Q: The target is a GatB/YqeY domain-containing protein from Pseudobacteriovorax antillogorgiicola: MSLMEQIKGDLKDAMKAKDKFKTQVLRMVLSEFNYANTAPNAEGDDQMALKVLSSYHKRLVKSLDDYPEGDRRNDIQKEVALVALYLPAKVGAREVEAAIDKLFADTEERQFGVLMKSLMKQFGQKADGKLISTALKKRLGE

The starting design is an 88-residue minibinder: MRRRVRMSKEDERLANELISIIFRIARRAYRRDPELSDEAFEYYDEALFVEDLEELIRIIREFKRKFRGFDISFLKGRARELFEELLR

This is the structural model for those sequences.
Amino acid sequence: MSLMEQIKGDLKDAMKAKDKFKTQVLRMVLSEFNYANTAPNAEGDDQMALKVLSSYHKRLVKSLDDYPEGDRRNDIQKEVALVALYLPAKVGAREVEAAIDKLFADTEERQFGVLMKSLMKQFGQKADGKLISTALKKRLGE
Amino acid sequence: MRRRVRMSKEDERLANELISIIFRIARRAYRRDPELSDEAFEYYDEALFVEDLEELIRIIREFKRKFRGFDISFLKGRARELFEELLR
């Protein structure tokens, strides 16, 4: 079952459950997929859907910077949590640190930008860029 | 309804364009009237589950009739042309 089909099924379930918040969030997610699929060369596959969903999630997380404590911020936090359920499991600090250790063992390169590019390519959507950059800066300062 | 043969890539793109138009109108309707927006989202939900372009076009034509008084000046280019073409 494709990611888009899973989310459509969950939308149907949310409507049956009269879960208005989840219904609204899933409609927004599906609209992101529909819009992305209007591009002439869109593949329409799960890799594209995952990239679109990850980008949407990042924009939601970033938007929290604009909202003080209150109902609006709380709603955005709930939306972030709901969207995250459809993303692949994130790796933690331990796995990122292990990858950095391996990278340091495998190359003499120590320029932050070069190493950051390599780690971002290795982890893709599985790791938060801030987690990677924080761990890399720590290791480089050792 | 029986399952349809998969749509061509061009038909799928058109379907996505049409579904996106419904969504954009539904979101914009909220500024005027949340109940009108709820009605538009019912069409959006129906359109999401259709597997046949012909059925989708029937849904969007009904949507257009229901929303014919709604200001669509925010729709530009191809989206505007598609929406206007289906209202005949």

How does it sit on the target?

A: All structures and binding changes here are computed, not measured. Two binder helices meet a mostly helical site. From helix 1, Arg13, Asn16, Glu17 and Ile19 cover the target between Asn34 and Pro40, while Phe23 and Arg27 touch target Met28. From helix 2, Phe41, Tyr44 and Asp45 gather around the target's own Arg27, and Leu48 and Phe49 reach target Lys8.

Q: Does Arg61Lys make this a better or a worse binder?

A: Neither; predicted binding stays comparable. The mutation preserves a positive charge on binder helix 3, where neither side chain makes lasting contact with the target. The starting design remains the reference, the best design so far.

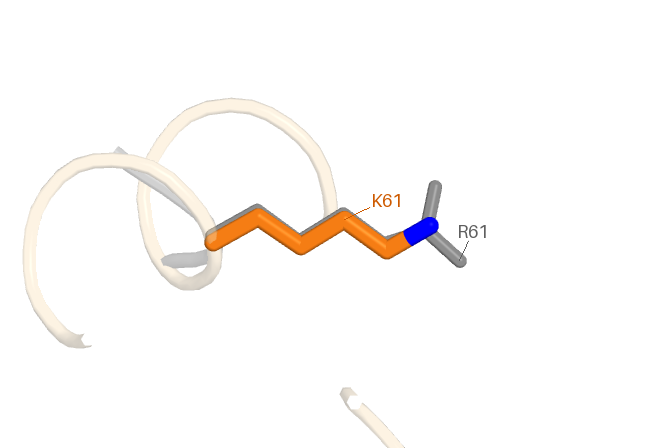
Arg61Lys, with the old side chain gray and the new one orange; target residues, blue in close-ups, are too distant to appear. Each close-up shows one of several predicted models, with close polar atoms joined by dashes; the text follows the consensus of the predictions, so the two can differ.

Q: Does Arg13Tyr reduce affinity for the target?

A: Yes, predicted affinity falls sharply. The arginine lies against target Thr38 and Pro40 and hydrogen-bonds to the Thr38 backbone. Tyrosine touches and bonds to Pro40 alone, and binder Asn16 loses its hydrogen bond to target Asn34. A rigid ring may fit this helix end less well than a flexible chain.

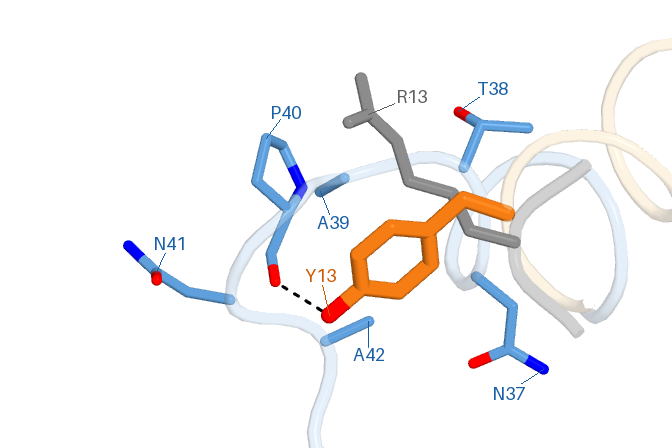
Arg13Tyr beside target residues Asn37 through Ala42.

Q: I'm deciding whether to order Leu48Ile. Does it bind better or worse than the reference?

A: Worse; binding is predicted to drop. The backbone hydrogen bond to target Lys8 survives, but packing against target Leu30 goes, as does binder Ile19's contact with target Asn34. Isoleucine branches closer to the backbone, which probably spoils the fit despite its equal size.

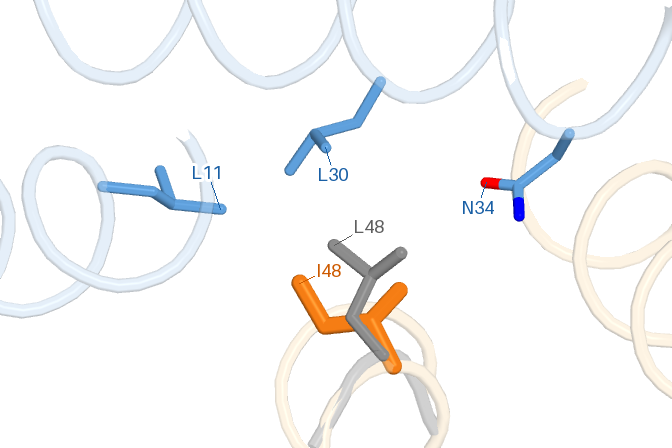
Leu48Ile with target Leu11, Leu30 and Asn34.

Q: How does Phe49Lys look for binding?

A: Very poor; modelled binding deteriorates greatly. The phenylalanine rests against target Lys8 and Lys12, whose long carbon chains offer a ring some nonpolar surface. Another positive charge there could be repelled, but the mutant cannot be placed reliably, so its contacts are unknown.

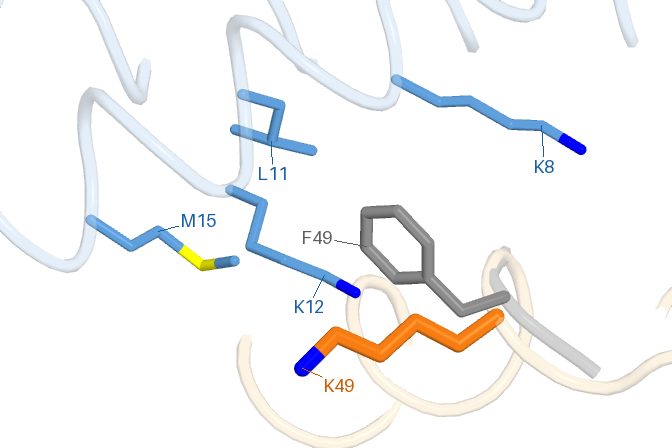
Phe49Lys laid onto the reference's pose, with target Lys8, Leu11, Lys12 and Met15.

Q: How would Phe23Val change engagement with the target?

A: It strengthens predicted engagement, and this mutant becomes the reference. Valine keeps the contact with target Ser31 but gives up Met28. Binder Phe41 now reaches target Gln24 and Met28, and binder Tyr44 settles against Ser31, although binder Arg13 loses its hydrogen bond to target Thr38. A smaller residue on helix 1 may let helix 2 seat better.

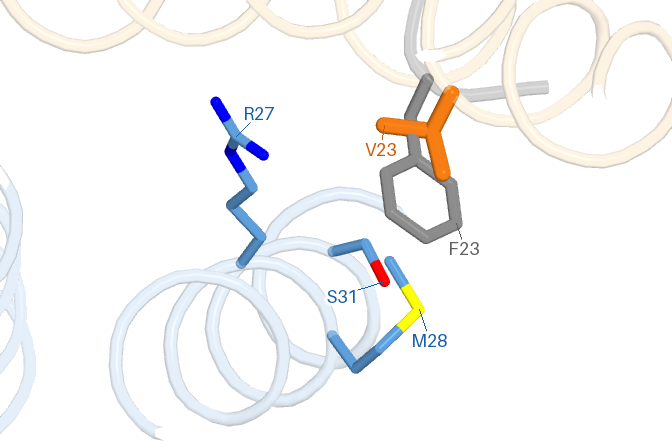
Phe23Val with target Arg27, Met28 and Ser31.

Q: With Val23 in place, does Arg61Lys weaken the interaction?

A: No, the computed interaction is essentially unaffected, and the reference stays. Position 61 again has no stable contact. A hydrogen bond that the reference makes from binder Lys9 to the backbone of target Glu43 disappears, apparently at little cost.

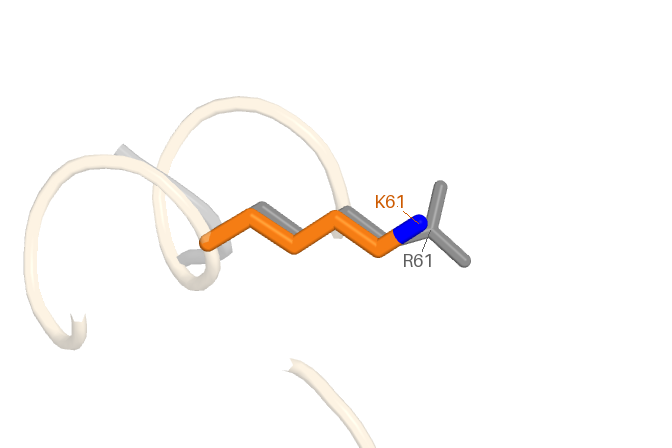
Arg61Lys, with no target residue near enough to draw.

Q: Is the Asn16Thr mutant a better or a worse binder?

A: A worse one, by prediction. The asparagine hydrogen-bonds to target Asn34 and nestles against it and Asn37. Threonine has a backbone hydrogen bond to Asn34 and shifts its packing to Asn37 and Thr38, while binder Tyr44 loses its own bond to Asn34. New polar contacts elsewhere, including a salt bridge from binder Arg27 to target Glu32, seem not to compensate.

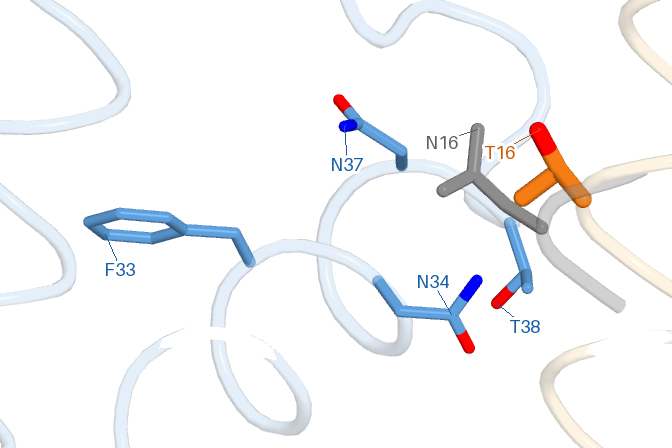
Asn16Thr with target Phe33, Asn34, Asn37 and Thr38.

Q: Does Phe41Asn lower affinity?

A: Yes, affinity is expected to decrease greatly. The ring spans target Gln24, Arg27 and Met28, whereas asparagine touches only Arg27, and binder Tyr44 no longer packs against target Ser31. A small polar side chain probably cannot cover this broad patch.

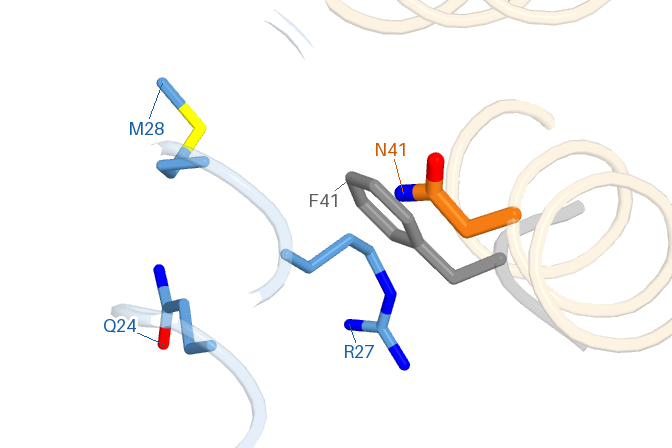
Phe41Asn with target Gln24, Arg27 and Met28.

Q: Would Phe49Trp bind better or worse than the reference?

A: Far worse, according to the prediction. Tryptophan keeps target Lys8 and Lys12 and adds Gly9, but binder Asn16 loses packing against target Asn34, and binder Phe41 against target Gln24. The larger ring may nudge the rest of the interface out of place.

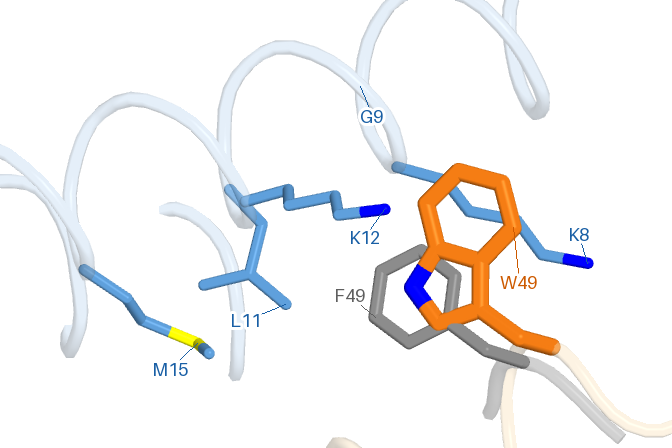
Phe49Trp with target Lys8, Gly9, Leu11, Lys12 and Met15.

Q: How does Lys9Val look?

A: Poor, with a large predicted loss of binding. On helix 1, valine gives up the lysine's hydrogen bond to the target Glu43 backbone and finds no stable partner. Binder Arg13 and Asn16 also lose packing against target Thr38 and Asn34, respectively. Since Arg61Lys sheds the Glu43 bond harmlessly, these wider losses may matter more.

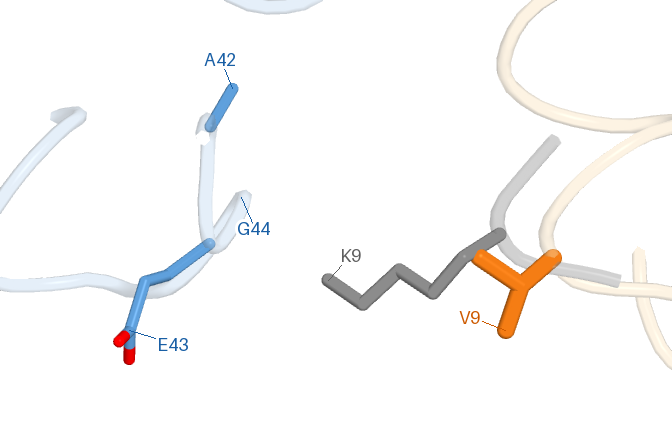
Lys9Val with target Ala42, Glu43 and Gly44.

Q: What would Asn16Trp do to engagement?

A: It severely weakens modelled engagement. Tryptophan still touches target Asn34 and Asn37 and even reaches Met4, but the hydrogen bond to Asn34 is gone. So are binder Lys9's bond to target Glu43 and binder Tyr44's packing against target Ser31. Bulk seems a poor substitute for a compact polar fit.

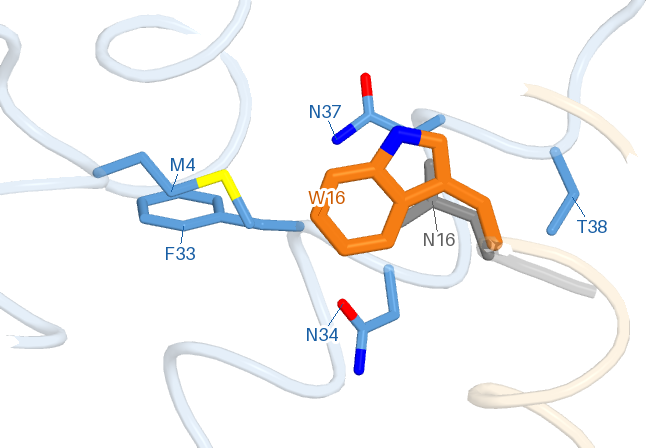
Asn16Trp with target Met4, Phe33, Asn34, Asn37 and Thr38.

Q: Does Phe49Met weaken the interaction?

A: Yes, the predicted interaction weakens. Methionine retains target Lys8 and Lys12 and adds Leu11, so the contacts alone do not explain the drop. Taken with the lysine and tryptophan mutants, it suggests a preference for a flat, nonpolar ring of moderate size.

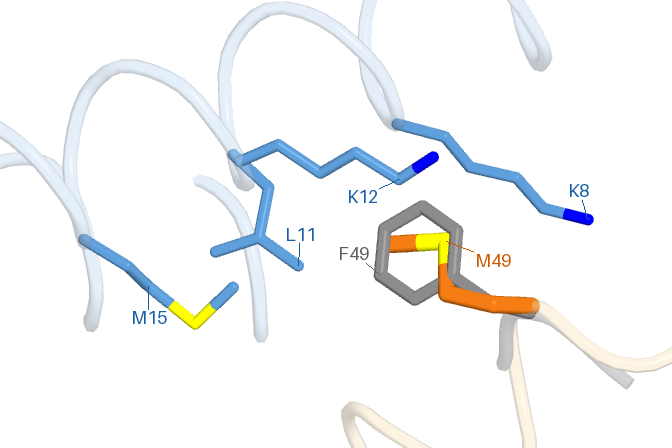
Phe49Met with target Lys8, Leu11, Lys12 and Met15.

Q: Does Lys9Trp give a better or a worse binder?

A: A much worse one, as modelled. Tryptophan loses the bond to target Glu43 and holds on to nothing in its place. Binder Arg13 and Asn16 lose the same packing as with valine, and binder Phe41 leaves target Gln24. A large hydrophobic residue appears no more suitable than a small one.

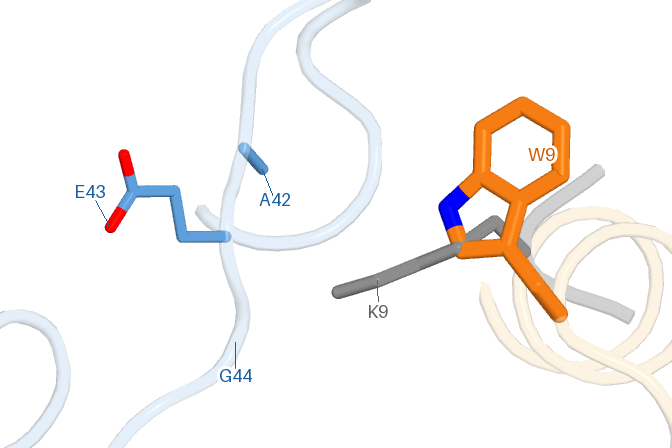
Lys9Trp with target Ala42, Glu43 and Gly44.

Q: Does Lys9Glu reduce affinity?

A: Yes, computed affinity drops steeply. Glutamate makes no lasting contact, and its side chain cannot donate lysine's hydrogen bond to target Glu43, which may also repel it. Binder Asn16 loses both its bond and its packing with target Asn34, and binder Arg4 comes close to the similarly charged target Lys8.

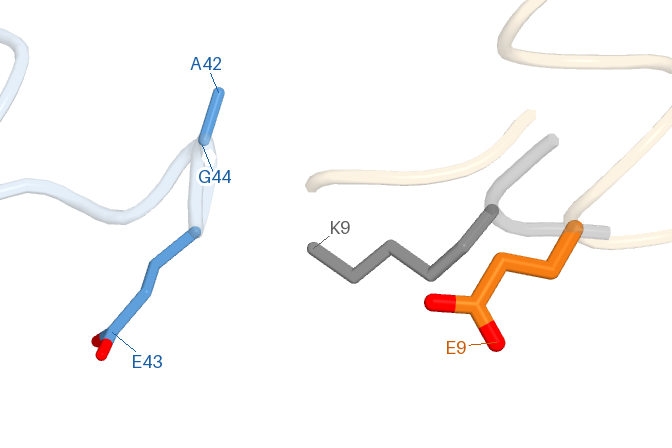
Lys9Glu with target Ala42, Glu43 and Gly44.

Q: If I order Asn16Glu, should I expect better or worse binding than the reference?

A: Much worse binding is predicted. Glutamate hydrogen-bonds to target Asn34 and touches Asn37, but no longer packs against Asn34. Binder Lys9 and Arg13 also lose their contacts with target Glu43 and Thr38. A hydrogen bond alone seems insufficient; asparagine's short, neutral amide probably matters too.

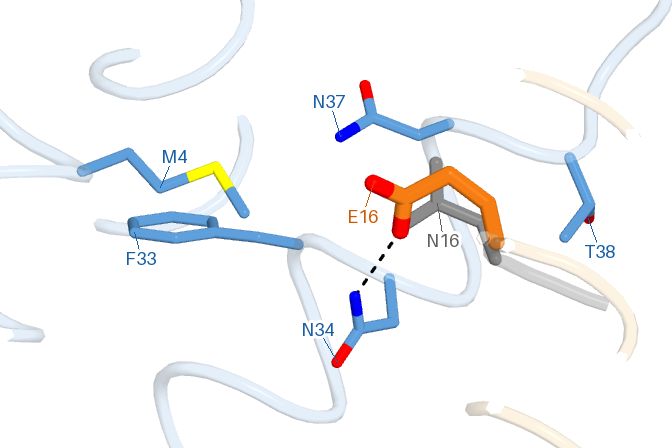
Asn16Glu with target Met4, Phe33, Asn34, Asn37 and Thr38.

Q: What is the outlook for Phe41Glu?

A: Very poor; predicted binding falls a long way. An acid might seem a natural partner for target Arg27, but it replaces the ring that covers Gln24, Arg27 and Met28. Losing that cover is a plausible cause, though the mutant's placement is too uncertain to assign contacts.

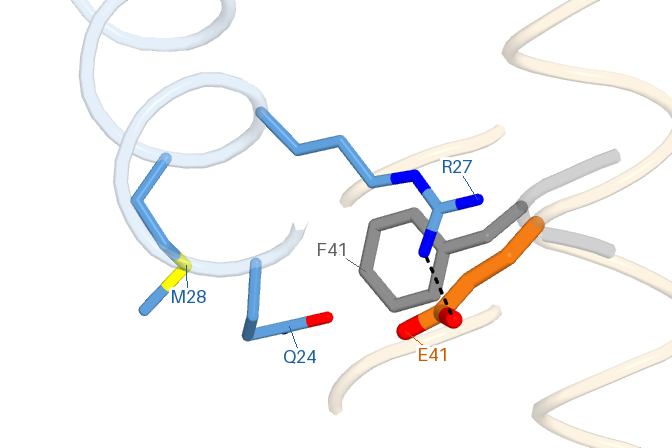
Phe41Glu with target Gln24, Arg27 and Met28.

Q: How would Ile19Met alter engagement?

A: It strengthens predicted engagement and is carried forward. Methionine rests against target Asn34, as isoleucine does, and the gains appear on helix 2. Binder Asp38 forms a salt bridge with target Arg27, while binder Tyr44 adds packing against Asn34 and a hydrogen bond to the target Leu30 backbone. A flexible, unbranched side chain may give the tyrosine room to settle.

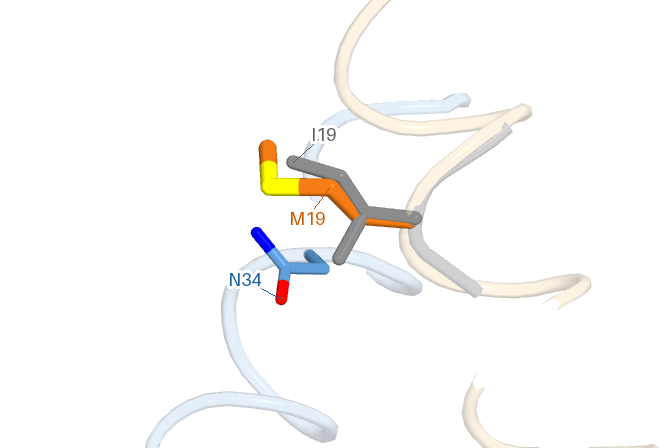
Ile19Met with target Asn34.

Q: Which design comes out best overall?

A: Phe23Val/Ile19Met, predicted to bind better than the start and with a confidently modelled interface: MRRRVRMSKEDERLANELMSIIVRIARRAYRRDPELSDEAFEYYDEALFVEDLEELIRIIREFKRKFRGFDISFLKGRARELFEELLR

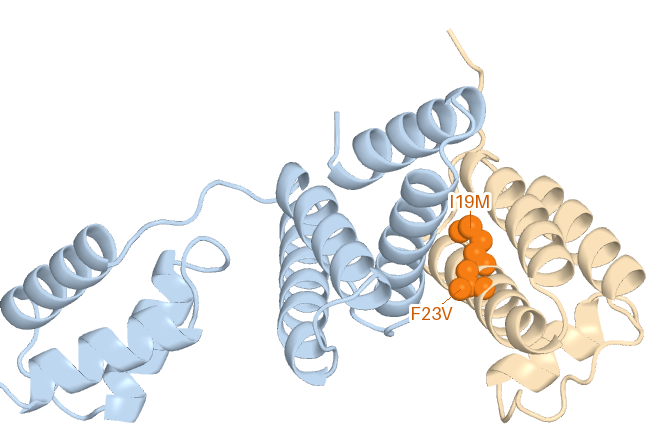
The whole final complex, with the target pale blue, the binder pale orange and the side chains changed by Phe23Val/Ile19Met as orange spheres.

Q: What does this target want from a binder?

A: On binder helix 2, the predictions favor phenylalanine at 41 over target Arg27 and Met28, phenylalanine at 49 against target Lys8 and Lys12, and leucine at 48 against target Leu30. Binder Asp38 and Asp45 pair with target Arg27, and binder Tyr44 lies along the target helix from Arg27 to Asn34, though no mutant tests those three positions.

On helix 1, they favor asparagine at 16 for target Asn34, and long, positive side chains at 9 and 13 toward the target loop that follows, although the contacts only partly explain Lys9. Both gains come from this helix, a small valine at 23 and a flexible methionine at 19, and both seem to work by improving helix 2's contacts.

The predictions argue against polar or charged replacements for either ring, tryptophan or methionine at 49, isoleucine at 48, tyrosine at 13, hydrophobic or acidic residues at 9, and threonine, tryptophan or glutamate at 16. They favor side chains that let both helices fit together against the target over those that merely add a local contact.